Redesigning a minibinder against an ABM domain-containing protein

The target is an ABM domain-containing protein from Parvularculaceae.

Target sequence: MKKTTALAIAVLIALAAAPCGRNEAQAAPAPTDAAHLIIVFHVSEDRLGDFLPIMTGVNEDMAGEEGFMNAVVYRDADDPLTFTLIEQWESRALHEAHYERIVEAGGWANILAMLTQAPVLRYNDKL

Starting binder sequence: SKYENVTEEELEEILERLEEDPDDISEEELDEYEEIAEAYYEENGIVDKIAGLLFEFNKNSLTKFEKRIYIRYIIKLLLSQ

Structure prediction before any mutation:
């Protein structure tokens, strides 16, 4: 039985992020060009046990990704199979690079296989 | 539908094209490549939940970059069958 999960695949993608910045990591003001993502997942009931650890671990798994700032996940209060993931990235370009990497590595396919319908992913402006 | 007898070699050529500079590829070309990939999928009787979902994914709100990513991935899935 393999112990490797979608979380392990996402972590492997993060290994390529080794920034060598000497500039202080400061609590930057909310940058006006930051990317704000909302992703809605509809999970199949028999895959919920595999999906939950991915959601609860998202901040730890993505911490090394260049440009990643923060993620919050919500589970729908009336539908326990619906999840909303909200992510903040330093720029849209940095999220697009991450997205391409997880698609190419197969991590996105692993997530898609847990779903009952295509996820909804949108880039948003913060008002 | 309007494409028939799509070959693996044709999909490989599209994949190579998609790995070139994205500024050279129009959205119209990307939409055509998706149609070609879907014709191959249907013609070869492929049953793949992920490819099926991706063909149904609403791409009208996606950027050209995002469309290229999904179409490349779809073709890689089809070639792995």
């Amino acid at each position: 039985m393999k112990k490797t999960t979608a979380l392990a695949i996402a972590v492997l993608i993060a290994l390529a992020a080794a920034p060598c910045g000497r500039n202080e990591a400061q609590a930057a003001p909310a940058p006006t060009d930051a990317a704000h993502l909302i992703i809605v997942f509809h999970v199949s009931e028999d895959r919920l046990g595999d999906f939950l650890p991915i959601m609860t671990g998202v901040n730890e798994d993505m911490a090394g990704e260049e440009g990643f700032m923060n993620a919050v996940v919500y589970r729908d209060a009336d539908d326990p199979l619906t999840f909303t993931l909200i992510e903040q990235w330093e720029s849209r370009a940095l999220h697009e690079a991450h997205y391409e990497r997880i698609v190419e590595a197969g991590g996105w396919a692993n997530i898609l296989a847990m779903l009952t319908q295509a996820p909804v992913l949108r880039y948003n402006d913060k008002l | 539908s309007k494409y028939e007898n799509v070959t693996e070699e044709e999909l490989e050529e599209i994949l190579e094209r998609l790995e070139e500079d994205p500024d050279d590829i129009s959205e119209e070309e990307l939409d055509e490549y998706e149609e070609i990939a879907e014709a191959y999928y249907e013609e070869n009787g492929i049953v793949d939940k992920i490819a099926g979902l991706l063909f149904e994914f609403n791409k009208n709100s996606l950027t050209k970059f995002e469309k290229r990513i999904y179409i490349r991935y779809i073709i890689k899935l089809l070639l792995s069958q």

All the structures and binding effects described here are predicted by computation, and none has been measured.

The first variant, I50Y/E66I/R72Q, puts an aromatic ring in the binder's third helix and removes two charges from its fourth. The starting design, our initial baseline, cannot be placed reliably on the target, so the old residues have no known partners. The predicted outcome is a loss of affinity. The variant has no dependable placement either, so contacts cannot explain why.

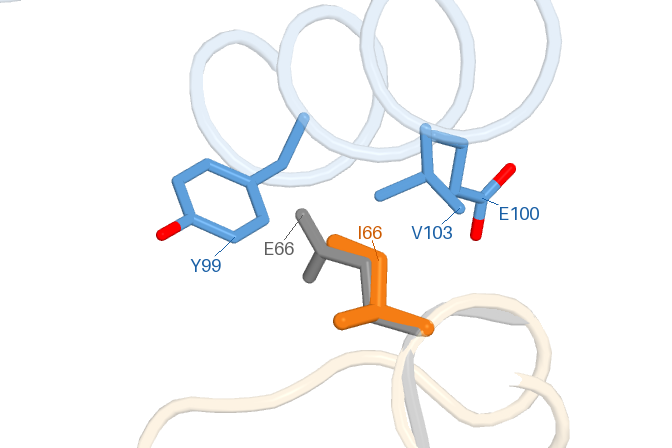
E66I near target Tyr99, Glu100 and Val103, with the old binder laid onto the new pose, the old side chain gray, the new one orange and target residues blue. In every panel, a dashed line is a polar contact in that particular model; only those that persist from model to model count as bonds in the text.

F65L/R72I/Y73F trades a ring, a charge and a hydroxyl in the fourth helix for plainer hydrocarbon, again with no starting contacts to go on. Placed in the baseline, it shifts predicted binding unfavorably. How the binder sits remains uncertain.

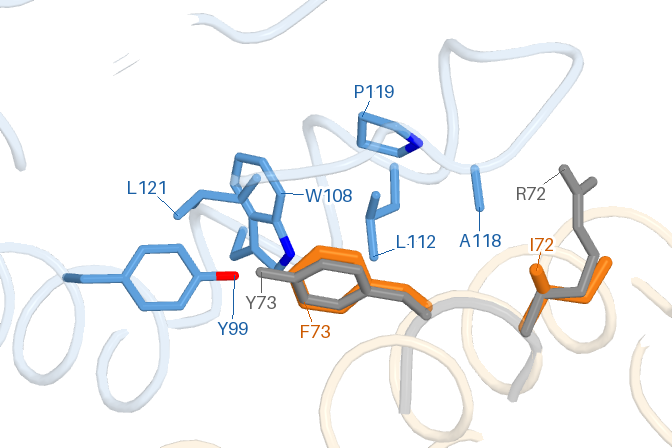
Y73F and R72I, with the old binder laid onto the new pose, near target Tyr99, Trp108, Leu112 and Leu121.

F57L/F65E/R68T replaces a loop phenylalanine and two fourth-helix residues, none with an established partner. Under this variant, interaction with the target is expected to be disfavored. No trustworthy binding mode emerges, and the starting design stays the baseline.

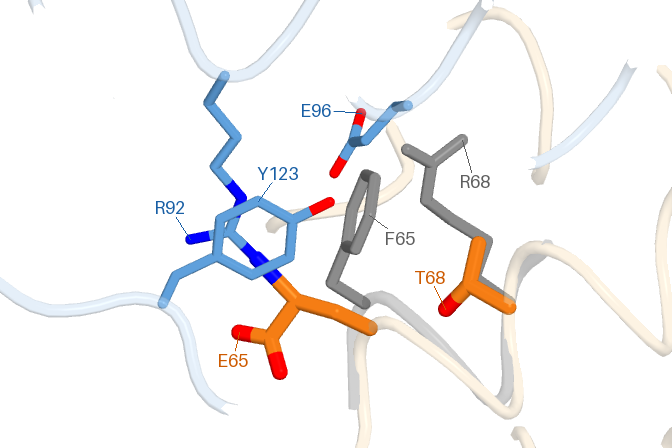
F65E and R68T, with the old binder laid onto the new pose, near target Arg92, Glu96 and Tyr123.

L54I/E66Q/Y70W reshapes a third-helix side chain, and in the fourth helix neutralizes an acid and enlarges a ring. Together these substitutions help predicted binding greatly, and all three enter the baseline.

The binder now has a defined position. Its Trp70 hydrogen-bonds to target Tyr99 and rests against Tyr99, Val103, Trp108 and Leu112, a largely hydrophobic helical patch. Binder Gln66 also meets target Tyr99, while Ile54 only grazes target Leu112. Covering this patch may help, as may shedding a negative charge near the target's glutamates, but the effects are not separated.

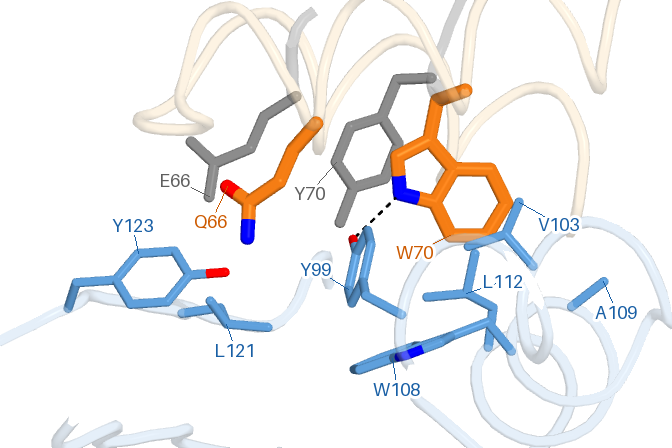
Y70W and E66Q with target Tyr99, Val103, Trp108, Leu112 and Leu121.

Y73L replaces a fourth-helix tyrosine that lies against target Val103 and Ala109. The prediction is a loss of affinity. Leucine keeps the Val103 contact but loses Ala109, and other contacts come and go across the interface. The longer ring probably spans this surface better.

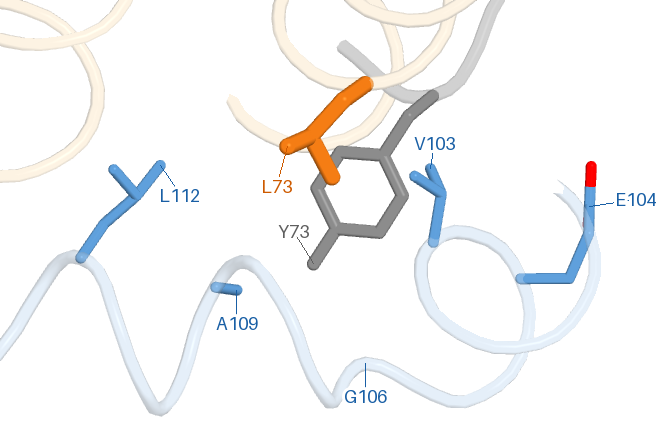
Y73L with target Val103, Glu104, Gly106, Ala109 and Leu112.

Y73D puts a short acid in place of the same tyrosine. In the baseline, it shifts computed binding sharply for the worse, and the binder no longer docks convincingly. A carboxylate is likely a poor match for target Val103 and Ala109, especially with Glu104 nearby to repel it.

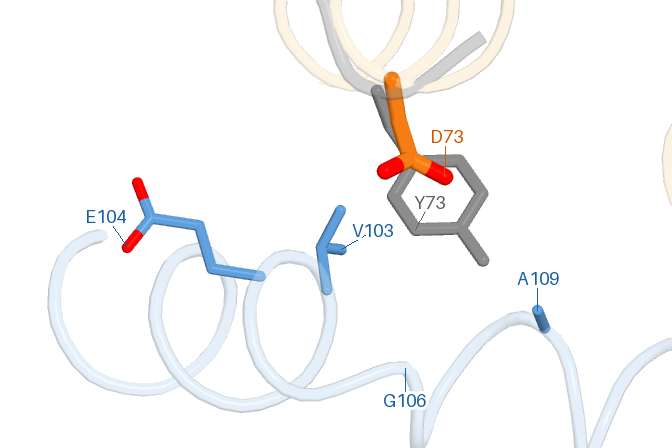
Y73D with target Val103, Glu104, Gly106 and Ala109.

Next comes I14M/T63S/R72K. Binder Ile14, in the first helix, has no lasting target contact, loop residue Thr63 leans on target Tyr123, and fourth-helix Arg72 forms salt bridges with target Glu100 and Glu104. The interaction is predicted to be essentially unaffected, and the baseline stays. Ser63 merely brushes target Arg92 and Glu96, while Met14 and Lys72 find no steady partner. The contacts do not explain why losing the salt bridges costs so little.

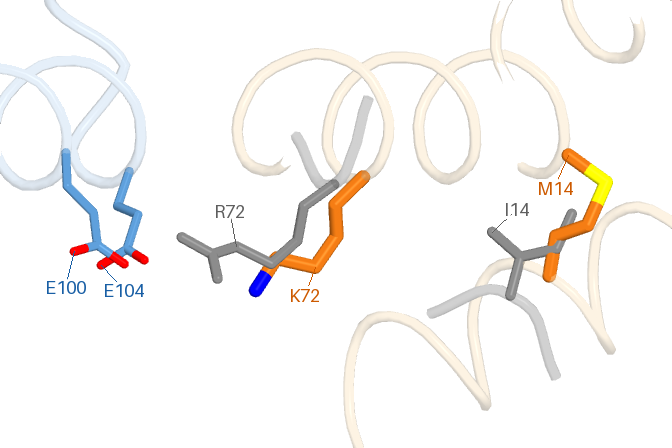
R72K and I14M, shown with target Glu100 and Glu104.

F65R replaces a fourth-helix phenylalanine that rests on target Glu96. It hurts predicted binding badly, leaving no reliable docking position. Although arginine could in principle pair with glutamate, the result suggests that the ring's nonpolar packing is worth more here than an opposite charge.

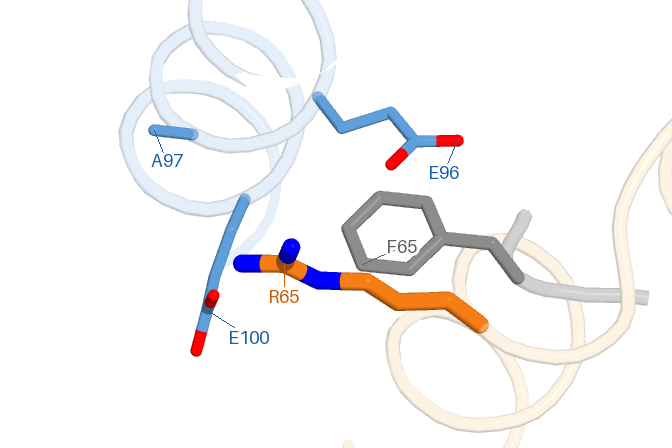
F65R with target Glu96, Ala97 and Glu100.

F65T/I69Y changes that phenylalanine along with binder Ile69, which sits a turn further on against target Glu100 and Val103. The predicted outcome is a large loss of affinity, and the binder's placement becomes uncertain. Threonine may cover too little surface, tyrosine may crowd the space that isoleucine fills, or both.

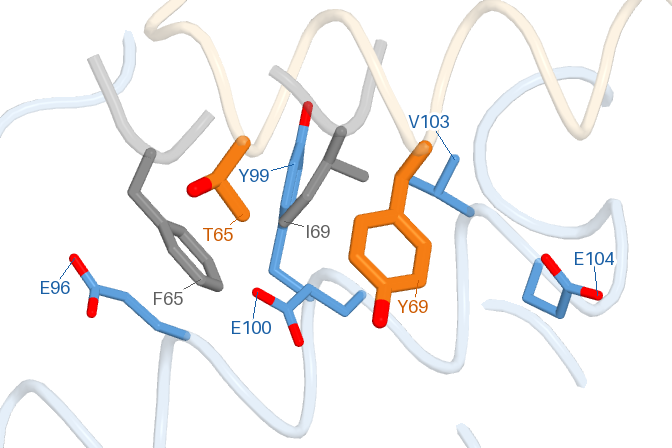
I69Y and F65T with target Glu96, Tyr99, Glu100 and Val103.

K49I/F65R combines arginine at position 65 with a change to third-helix Lys49, which hydrogen-bonds to the backbone of target Ala113 and Leu115. The pair shifts modelled binding very unfavorably, again without a credible complex. Isoleucine's side chain cannot make those bonds, but F65R alone gives a similar result, so little can be concluded about position 49.

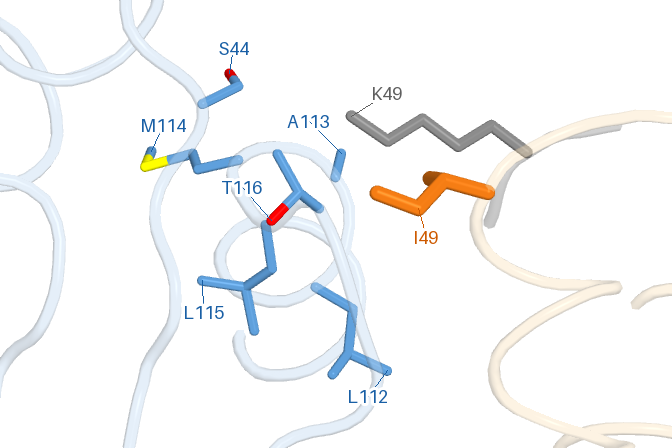
K49I with target Leu112, Ala113, Met114, Leu115 and Thr116.

F57Y/W70Y turns two binder aromatics into tyrosines. Loop residue Phe57 touches target Ala118, Pro119 and Leu121, and Trp70 covers the hydrophobic patch. Under this variant, the interaction is expected to be disfavored. Tyr57 retains only Ala118. Tyr70 hydrogen-bonds to target Tyr99 and Trp108 but gives up Val103 and Leu112. The added polar bond apparently fails to repay the lost packing, though either substitution could be responsible.

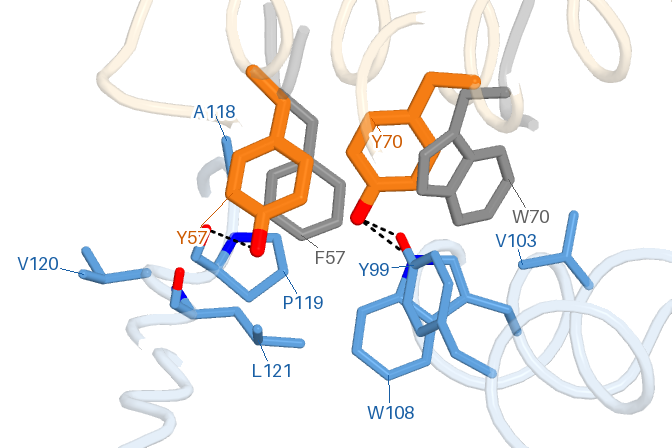
F57Y and W70Y with target Tyr99, Trp108, Ala118, Pro119 and Leu121.

L53W/R72Y replaces third-helix Leu53, which contacts target Leu112 and Gln117, and the salt-bridging Arg72. This combination hurts predicted binding. The binder moves, with Trp53 lying along target Leu115 through Ala118 and Tyr72 against target Val103. The new packing may not make up for the displacement and the missing salt bridges.

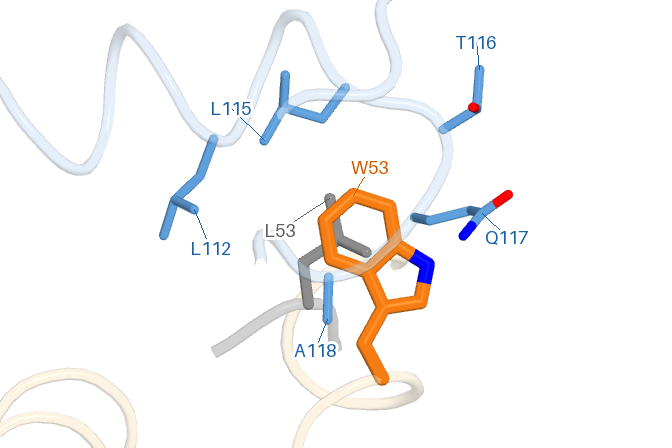
L53W with target Leu112, Leu115, Thr116, Gln117 and Ala118.

I54S puts a small polar residue where the binder's isoleucine just reaches target Leu112. The prediction is no appreciable change in affinity, and isoleucine is kept. Ser54 makes no persistent contact. This suggests that the earlier gain from L54I/E66Q/Y70W owes little to the isoleucine side chain itself.

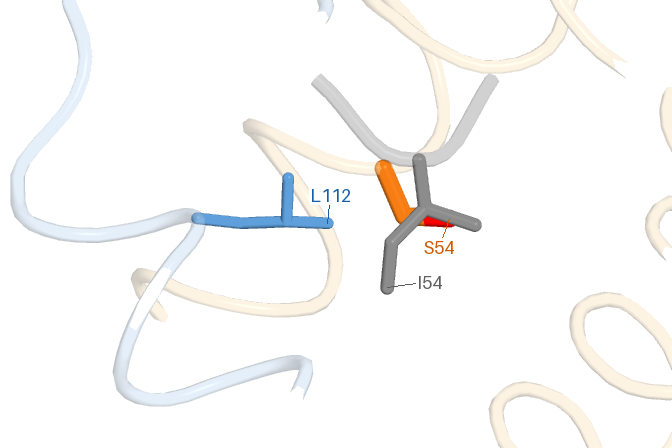
I54S with target Leu112.

W70L exchanges the binder's tryptophan, with its broad packing and hydrogen bond to target Tyr99, for a smaller aliphatic residue. It shifts predicted binding strongly for the better and joins the baseline.

Leu70 only skims target Tyr99, Trp108 and Leu112, so its own contacts do not explain the gain. Elsewhere, binder Phe57 picks up target Leu112 and Gln117, Leu53 moves from target Leu112 to Ala113, and binder Lys49 releases the target backbone. Perhaps a compact, nonpolar side chain lets its neighbors settle in a way that the rigid rings of tryptophan and tyrosine do not.

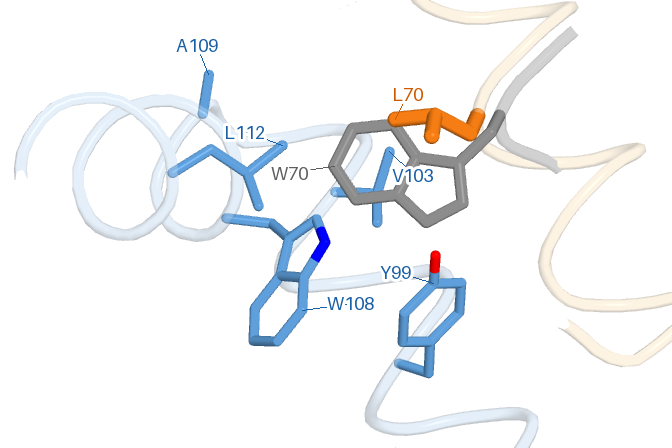
W70L with target Tyr99, Val103, Trp108, Ala109 and Leu112.

I25L/E43Q/R72K alters a loop residue and a second-helix residue, neither in regular contact with the target, plus Arg72, still paired with target Glu100 and Glu104. The interaction is predicted to be disfavored. Lys72 scarcely reaches Glu104, and binder Leu53 and Phe57 lose their newly gained contacts. The missing salt bridges are a plausible cause, but R72K is not isolated and was tolerated in an earlier combination, so its cost may depend on context.

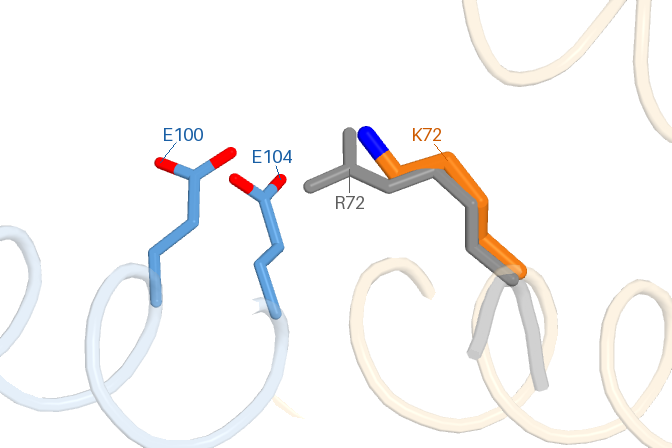
R72K with target Glu100 and Glu104.

R72Y now changes that arginine alone. It hurts computed binding severely. Tyr72 finds no stable partner, the binder shifts, and the same Leu53 and Phe57 contacts disappear. Arginine's reach to both glutamates probably helps hold this baseline in register, supporting packing some distance away.

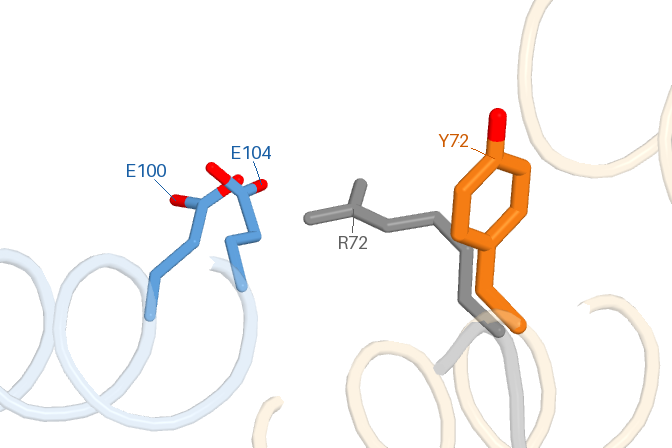
R72Y with target Glu100 and Glu104.

V47N/L53K makes two binder positions polar: loop residue Val47, which has no steady partner, and Leu53, now resting on target Ala113. The predicted outcome is a gain of affinity, and both substitutions are carried forward. Lys53 hydrogen-bonds to the backbone of target Leu115, and binder Phe57 adds packing against the same residue. Lysine's long, flexible chain suits an exposed backbone carbonyl and may explain the gain. Asn47 stays clear of the target, though it could contribute indirectly.

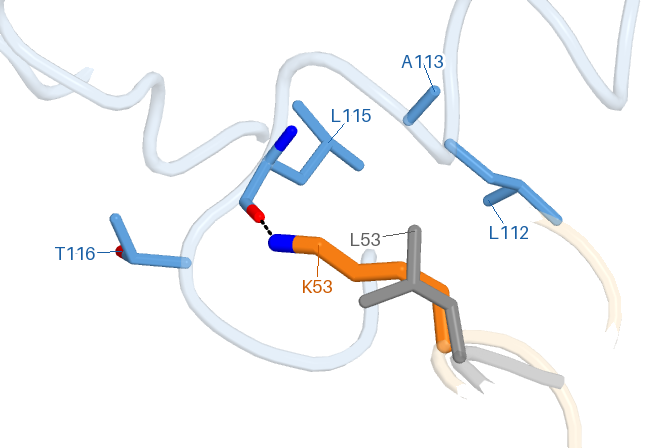
L53K with target Leu112, Ala113, Leu115 and Thr116.

K49Y/T63S/I69A changes the binder's now unengaged Lys49, Thr63 on target Tyr123, and Ile69 on target Tyr99, Glu100 and Val103. In the baseline, it shifts predicted binding very unfavorably. Tyr49 gains packing and a backbone hydrogen bond at target Ala113, but Ser63 leaves Tyr123 and Ala69 loses Glu100. Binder Gln66 also loses hydrogen bonds to target Tyr99 and Leu121. Since T63S was tolerated in another combination, shrinking Ile69 is a reasonable but unproven suspect.

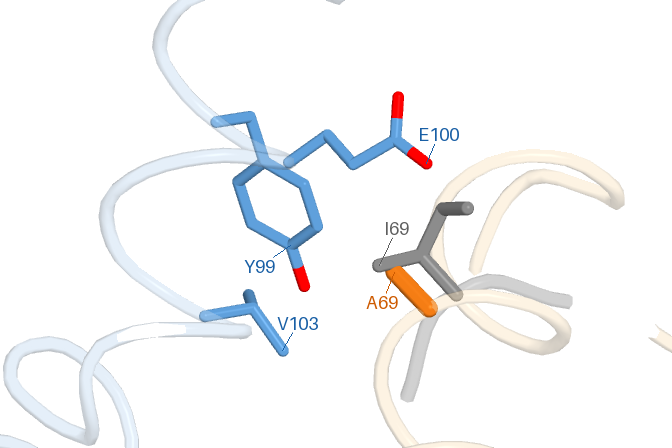
I69A with target Tyr99, Glu100 and Val103.

F65Y/I69V/K76V runs along the fourth helix, changing Phe65 on target Glu96, the same Ile69, and Lys76, which forms a salt bridge with target Glu104. The interaction is expected to be strongly disfavored. Tyr65 adds hydrogen bonds to target Glu100 and the Glu96 backbone, Val69 keeps isoleucine's partners, and Val76 falls out of contact. The lost salt bridge, thinner packing at position 69 or the cost of stripping water from the new hydroxyl could each contribute.

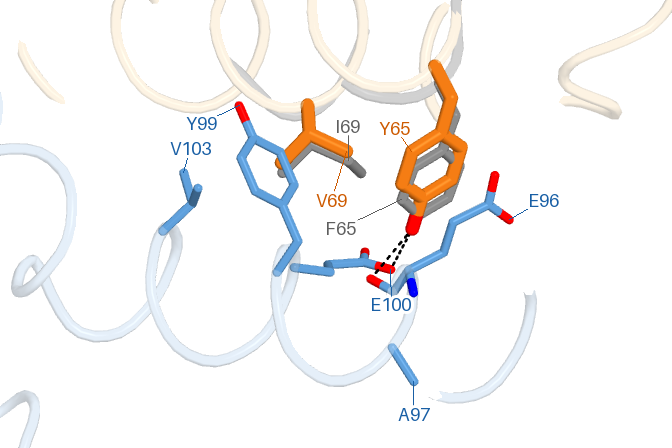
I69V and F65Y with target Glu96, Tyr99, Glu100 and Val103.

The best design overall is therefore V47N/L53K/L54I/E66Q/Y70L relative to the start. It is predicted to bind far better than the starting design, and its interface is modelled with confidence.

Final binder sequence: SKYENVTEEELEEILERLEEDPDDISEEELDEYEEIAEAYYEENGINDKIAGKIFEFNKNSLTKFQKRILIRYIIKLLLSQ

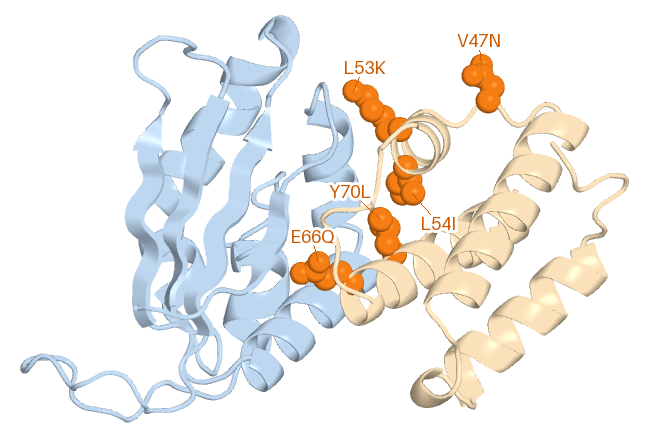
The final complex, with the target pale blue, the binder pale orange and side chains that differ from the start as orange spheres.

Against this target, the predictions favor a binder helix that combines nonpolar packing with well-placed positive charges. Binder Phe65 rests on target Glu96, Ile69 on target Tyr99, Glu100 and Val103, and Tyr73 on target Val103, Gly106 and Ala109. That argues for aromatic rings at 65 and 73, with a full-sized branched aliphatic between them. Alongside, binder Arg72 pairs with target Glu100 and Glu104, and binder Lys76 with Glu104. Position 70 does better with leucine than with tryptophan, while a neutral glutamine at 66 links target Tyr99 to the backbone of Leu121.

Along the target's adjoining loop and strand, the favored design uses Phe57 to cover target Leu112, Leu115 and Gln117 through Pro119. Binder Lys53 and Ser61 supply hydrogen bonds to the target backbone, and binder Ile50 and Thr63 add packing on target Ala109 and Tyr123 respectively. Binder position 54 appears more forgiving.

The predictions most clearly disfavor arginine at binder position 65, tyrosine at 72, and aspartate or, less severely, leucine at 73. Resizing Ile69 also looks risky, although it is only tested alongside other substitutions. Extra hydrogen bonds or a bigger ring do not reliably improve predicted binding, especially when they come at the expense of existing packing or salt bridges.